# Side-chain replacements in a nanobody against a HicB-like antitoxin

Nonpolar side chains, histidines and carboxylates lie close together on this surface of the HicB-like antitoxin of toxin-antitoxin system domain-containing protein. A binder must bury the greasy parts without depriving the polar groups of partners. All structures and outcomes here are model predictions, not laboratory measurements.

Target sequence: MFIPAALHKDEHSAYGVTIPDLPGCFSCGDTVEEAVANARSAAYMHIDGMIEDGGFKNLAVSSIADLSQEPDYHGATWVMIEIDPAKISRQQIRFNVSWPQYLLDRVDEYTSANHETRSGFLAKAALLTMNQA

Starting nanobody (VHH): QVQLVESGGGLVQAGGSLRLSCAASGIIDSIRLSGWYRQAPGKERELVAGINIKRGSTYYADSVKGRFTISRDNAKNTVYLQMNSLKPEDTAVYYCAAMSLGGGNYFYWGQGTQVTVSS

The predicted pose of the binder on its target:
């Protein structure tokens, strides 16, 4: 999934990134590449903290058009940062499924051919299905 | 217009503790976020811990959770990183970072302080 991040640079500062949908999440770098890479790491750390505090329900994704009206983001360059939802929770939960054998065989053929696991395939398929508007 | 000065680095044996300090000076009224980064030899700089100056909420990398604590003293305009149960893999240059808000938002690094953990 992609979330908006505000990139800043002024003459007296390092390159910086803030993530409006994750209040308090920021990163710095001596280059844009460093600041953006650090922002992705900071985002995962921030989400983990929200989960530990019990306050994380869903990650809302704000509109850049709306965000750019806020004074805190005046003059920002906007970038989209990819967040892998499978990396949000560190706890792995096991559950059982019952499928027809022919379906499991097709899934195993696909995942073997694409160097995926059953678990990875299911997580991807679930996210694709849920993100169809 | 913000200067960040780190101190408290040094050599310590594994299992030991150090406390890093980051003193901010200059036009600091608008500083809202602070954090610590580290860079080990041959590796990229990574975020270790962050703190919201007003709200006090904190965030940690998995590699340091339970061992490191970020805190602040607003009277001294200083952010601390208490590092306990140090491991050789914690050896790095530690950098303080801060963000001020206002038109354009400003981001600052300190100069870095060396932490060396011997086995």
């Amino acid at each position: 999934m992609f979330i908006p991040a505000a990139l800043h640079k002024d003459e007296h500062s390092a390159y910086g990134v803030t993530i409006p949908d994750l209040p308090g999440c920021f990163s710095c770098g001596d280059t844009v590449e460093e600041a953006v890479a650090n922002a992705r790491s900071a985002a995962y750390m921030h989400i983990d903290g929200m989960i530990e505090d019990g306050g994380f329900k869903n990650l809302a994704v704000s509109s850049i058009a709306d965000l750019s009206q806020e004074p805190d983001y005046h003059g920002a360059t906007w970038v989209m940062i990819e967040i892998d939802p499978a990396k949000i929770s560190r706890q792995q939960i096991r559950f059982n499924v019952s499928w027809p054998q022919y379906l499991l065989d097709r899934v195993d053929e696909y995942t073997s051919a694409n160097h995926e696991t059953r678990s990875g395939f299911l997580a991807k398929a679930a996210l694709l299905t849920m993100n169809q508007a | 217009q913000v200067q960040l000065v780190e101190s408290g680095g040094g050599l310590v044996q594994a299992g030991g503790s150090l406390r890093l300090s980051c003193a901010a000076s200059g036009i600091i009224d608008s500083i809202r976020l602070s954090g610590w980064y580290r860079q080990a030899p041959g590796k990229e700089r990574e975020l270790v811990a962050g703190i919201n100056i007003k709200r006090g909420s904190t965030y940690y990398a998995d590699s340091v959770k339970g061992r490191f604590t970020i805190s602040r003293d607003n009277a001294k305009n200083t952010v601390y990183l208490q590092m306990n149960s140090l491991k050789p893999e914690d050896t790095a240059v530690y950098y303080c970072a801060a963000m001020s808000l206002g038109g354009g938002n400003y981001f600052y690094w300190g100069q870095g302080t060396q932490v060396t953990v011997s086995s």

Numbering runs sequentially along each chain and follows no antibody scheme. Each design is made from, and compared with, the parent sequence, meaning the best one so far. The starting nanobody has no reliable predicted placement on the target.

## 1. F107L

Binder F107 in CDR3, whose contacts are unknown, trades its ring for a branched aliphatic chain. The design scores below the parent sequence. Its placement is also uncertain, so contacts offer no explanation.

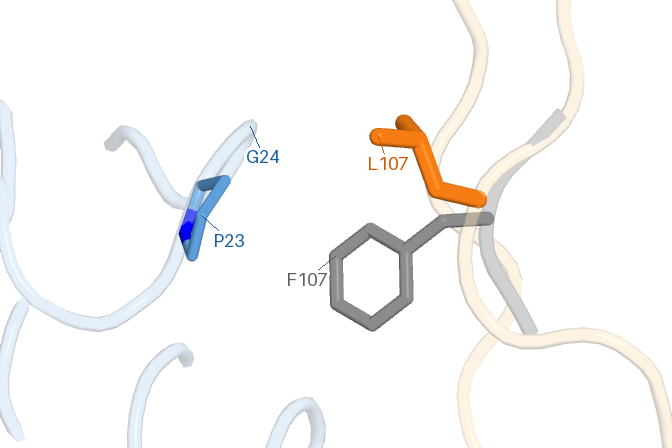
F107L near target P23 and G24, with the old binder laid onto the new pose; the old side chain is gray, the new one orange and target residues blue. Each close-up shows one of several predicted models, with close polar atoms joined by dashes; the description keeps to bonds found in a majority of the models.

## 2. Y59T and F107Y

Binder Y59 in CDR2 shrinks to threonine, and F107 gains a hydroxyl; neither has assignable partners. The pair comes out behind in the prediction, with no dependable pose to show why.

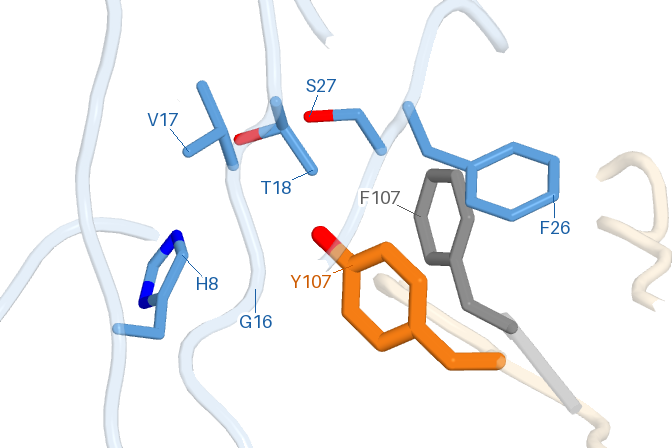
F107Y near target H8, T18 and F26, with the old binder laid onto the new pose.

## 3. L33Y and M99V

Binder L33 in CDR1 becomes aromatic, and M99 in CDR3 becomes short and β-branched. Their original contacts are unknown. By the score the design is inferior, and its binding mode remains unresolved.

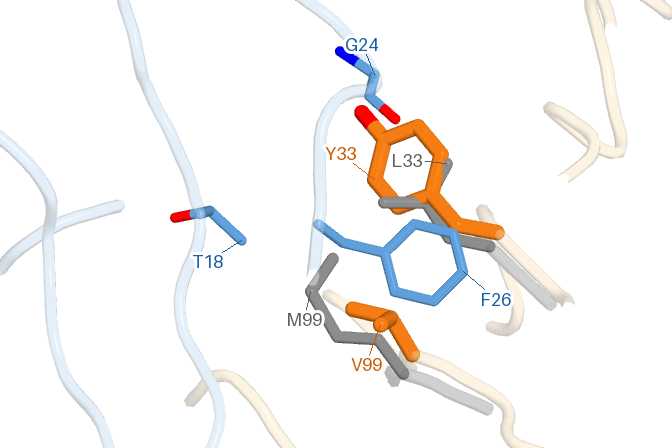
L33Y and M99V with target T18, G24 and F26.

## 4. G103S and N105K

These replacements add a hydroxyl and a positive charge to the binder's CDR3, at positions without known partners. They are predicted to diminish binding. The model again cannot place the nanobody with confidence.

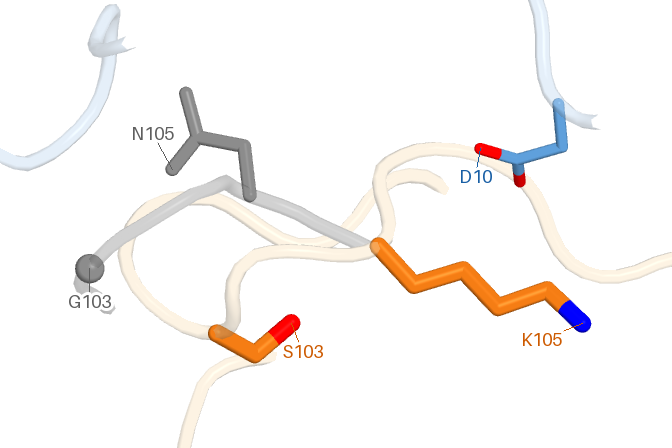
N105K and G103S near target D10, with the old binder laid onto the new pose.

## 5. A98M and G104L

Two small CDR3 residues of the binder, their contacts undefined, become larger and hydrophobic. The result scores below the parent sequence and yields no trustworthy interface.

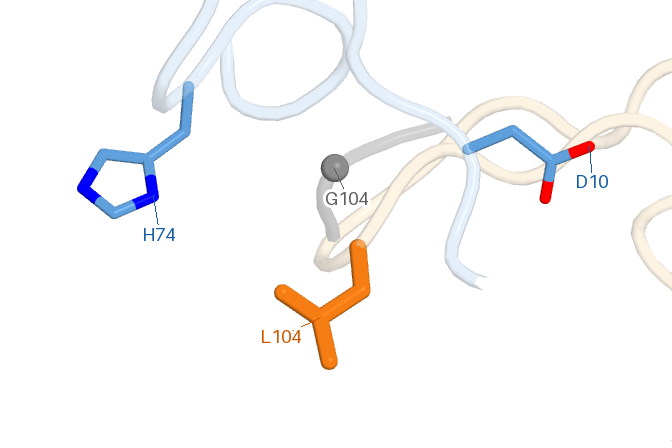
G104L with target D10 and H74.

## 6. F107M

A flexible thioether replaces the ring of binder F107, which still has no assigned partners. Methionine comes out behind in the prediction, and the pose stays too uncertain to suggest a cause.

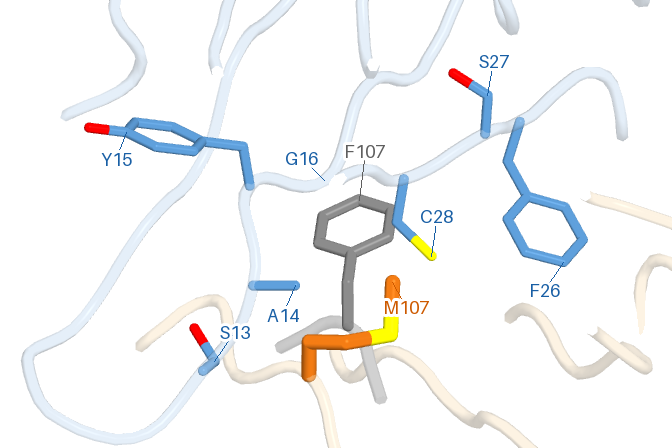
F107M with target residues including Y15, F26 and C28.

## 7. L33I and F107W

Binder L33 becomes its β-branched isomer and F107 takes a larger ring, both without known contacts. The combination is inferior by the score and lacks a credible pose. The parent sequence is still the starting nanobody.

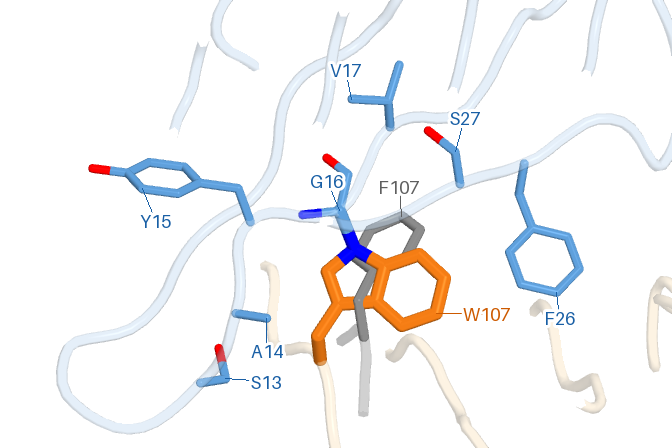
F107W with target residues including Y15, V17 and F26.

## 8. M99E and Y106S

In the binder's CDR3, M99 becomes acidic and Y106 becomes small while keeping a hydroxyl. Neither old residue has defined contacts. The design scores above the parent sequence, and both replacements carry forward.

A pose now emerges. Binder E99 lies against target F26, and binder S106 hydrogen-bonds to target D10. Serine may suit that loop carboxylate by offering a donor close to the backbone, while glutamate's methylenes can rest on a ring. The credit cannot be divided between them.

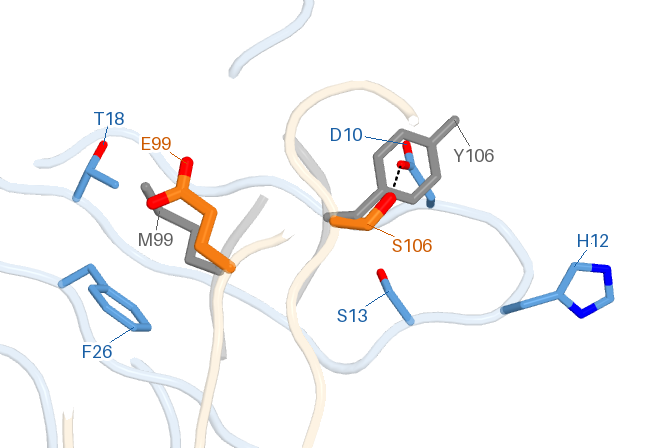
Y106S and M99E with target D10, H12, S13, T18 and F26.

## 9. L33A and I53V

Binder L33 has no persistent target contact, and I53 in CDR2 only grazes target G24 and F26. Shortening both is predicted to boost binding, and this design becomes the parent sequence.

Binder A33 now sits against target G24 and F26, while V53 makes no stable contact. Binder A97 also reaches F26, though binder S34 leaves that ring and binder N52 loses its hydrogen bond and packing with target H46. Less bulk plausibly lets the nanobody settle closer over the glycine and ring, but neither replacement is tested alone.

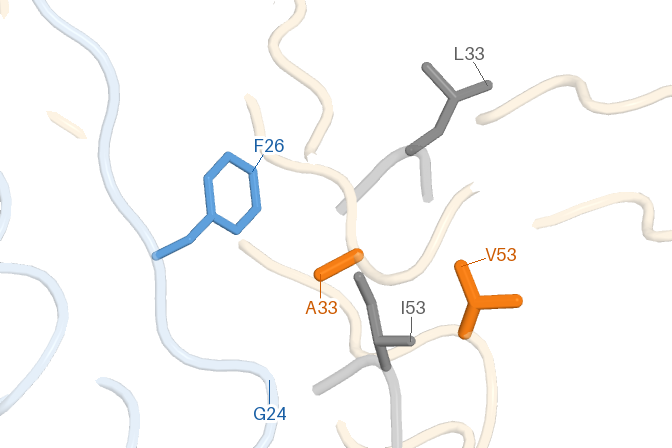
L33A and I53V near target G24 and F26, with the old binder laid onto the new pose.

## 10. R32Y and N52K

Binder R32 in CDR1 brushes target G24. Binder N52 in CDR2 rests against G24 and hydrogen-bonds to the backbone of target P23. With tyrosine and lysine in their places, the design comes out far behind in the prediction.

The model no longer finds a reliable pose. A long, charged lysine may fit poorly against the target backbone, although losing the arginine could matter as much.

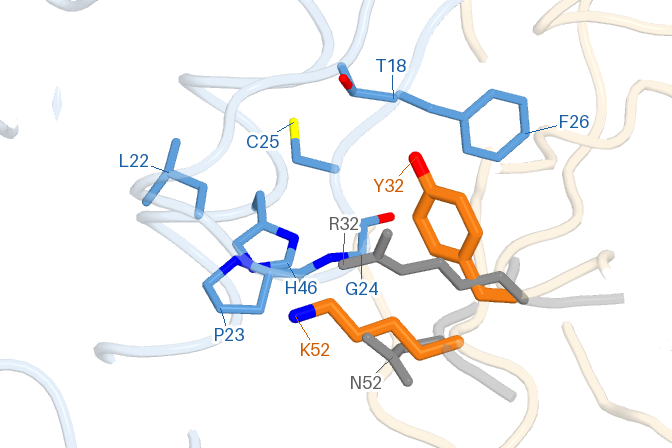
N52K and R32Y near target P23, G24, F26 and H46, with the variant laid onto the earlier design's pose.

## 11. A98L

Binder A98, in marginal contact with target F26 and C28, becomes leucine. The score is essentially unchanged, and the parent sequence stands. Leucine only skims the same residues, so its extra carbons apparently find little to cover.

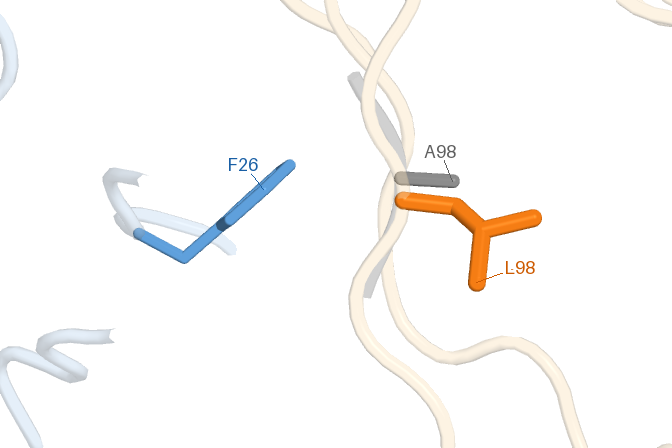
A98L with target F26.

## 12. N105L

Binder N105 lies against target H8 and hydrogen-bonds to the backbone of target D72. Leucine, similar in size but nonpolar, scores far above the parent sequence and carries forward.

L105 gives up that hydrogen bond and nestles against target H8, T18 and Y73. Their rings and threonine methyl probably reward hydrophobic burial more than they do an amide. Nearby, binder R32 gains a hydrogen bond to target T18, binder L101 meets target D72, and binder F107 exchanges target C28 for Y15. This single replacement accounts for the gain, though some may come through these adjustments.

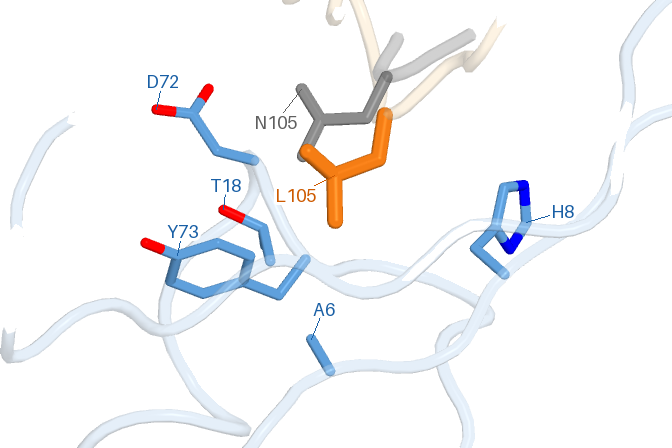
N105L with target A6, H8, T18, D72 and Y73.

## 13. N52T and L101G

Binder N52 hydrogen-bonds to the backbone of target P23, and L101 in CDR3 leans on target D72. Threonine and glycine leave the prediction about level, so neither is kept.

T52 rests on target G24 instead, and G101 scarcely reaches D72. Binder R32 swaps its hydrogen bond to target T18 for a salt bridge with D72, which also bonds to the backbone of binder G102. Binder E99 gains packing on T18 as F107 loses it. Gains and losses may simply cancel.

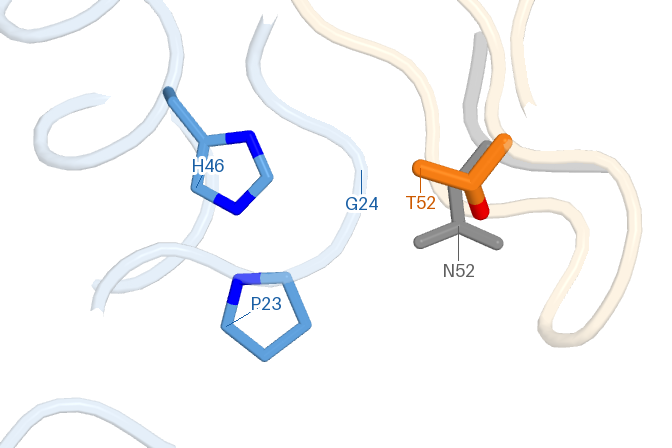
N52T with target P23, G24 and H46.

## 14. Y59W and S106R

Binder Y59 covers target M45, H46 and G49 on a helix, and S106 hydrogen-bonds to target D10. With tryptophan and arginine, the design scores about the same, and the parent sequence stays.

W59 retains M45 and H46 but trades G49 for target G24. R106 forms a salt bridge with D10 and a hydrogen bond to target H8. Binder L105 adds a backbone hydrogen bond with target D72, while binder F107 loses H8. The cost of desolvating and ordering arginine may offset its new interactions.

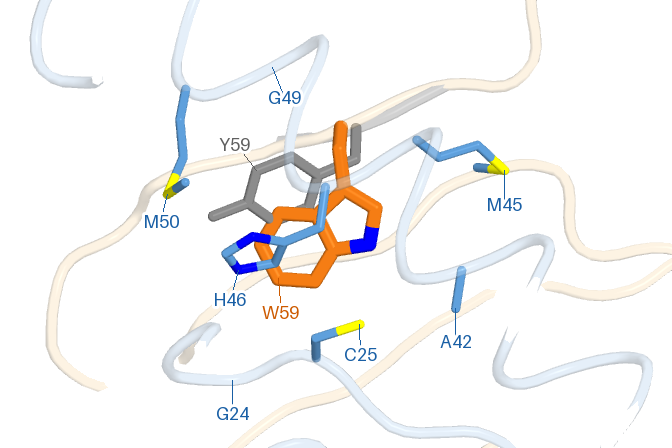
Y59W with target residues including G24, M45, H46 and G49.

## 15. A33V and T58S

Binder A33 sits against target G24 and F26, while T58 in CDR2 lightly touches target G49. Valine and serine together are far inferior by the score.

V33 keeps alanine's partners, and S58 has no lasting contact. Binder R32 loses its hydrogen bond to target T18, and binder F107 loses target H8 while regaining C28. Valine's branch may wedge the surfaces out of register, consistent with the earlier gain when leucine became alanine, but T58S could also contribute.

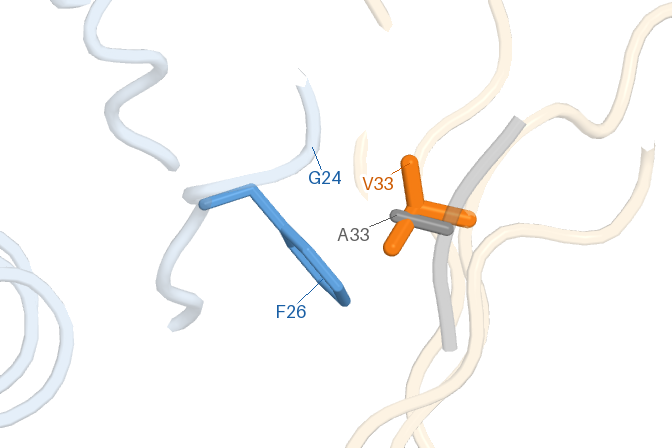
A33V with target G24 and F26.

## What the target wants from a binder

Design 12 is the best overall, carrying L33A, I53V, M99E, N105L and Y106S. It scores far above the start and has a confidently predicted interface.

Final sequence: QVQLVESGGGLVQAGGSLRLSCAASGIIDSIRASGWYRQAPGKERELVAGINVKRGSTYYADSVKGRFTISRDNAKNTVYLQMNSLKPEDTAVYYCAAESLGGGLSFYWGQGTQVTVSS

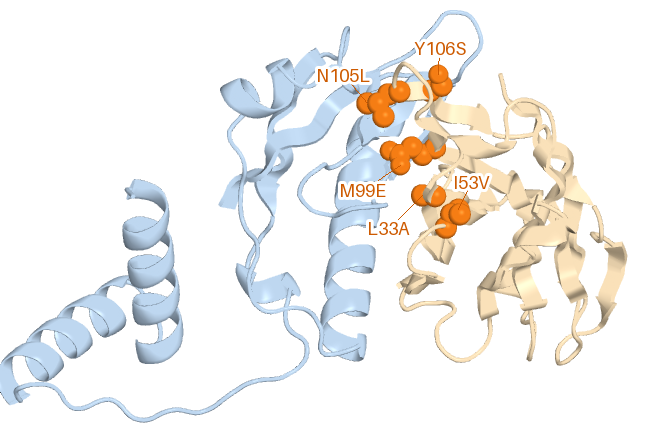
The whole final complex, with the target pale blue, the binder pale orange and side chains that differ from the start as orange spheres.

The predictions most clearly favor a hydrophobic side chain at binder position 105, against target H8, T18 and Y73. Beside it, binder F107 spreads over target H8, Y15 through T18, and F26, and pairs its backbone with target A14. Its replacements all score lower, though only in designs without reliable poses.

Evidence from paired replacements favors a small residue at binder 33 over target G24 and F26, glutamate at 99, and a hydrogen-bond donor at 106 for target D10. In the final model, binder E99 and R32 both hydrogen-bond to target T18, and an aromatic residue at binder 59 covers the target helix around M45 and H46.

The framework contributes too, although no design tests it. Binder Y37, L47 and W109 lie against the target around N38, M45 and C28, respectively. Salt bridges join binder R45 to target D30 and E34, binder K65 to target E52, and binder D62 to target R90, although D62 also sits near the like charge of target D48.

The predictions argue against A33V with T58S, and against R32Y with N52K. Extra bulk at binder 98, or at 59 and 106 together, brings no predicted advantage.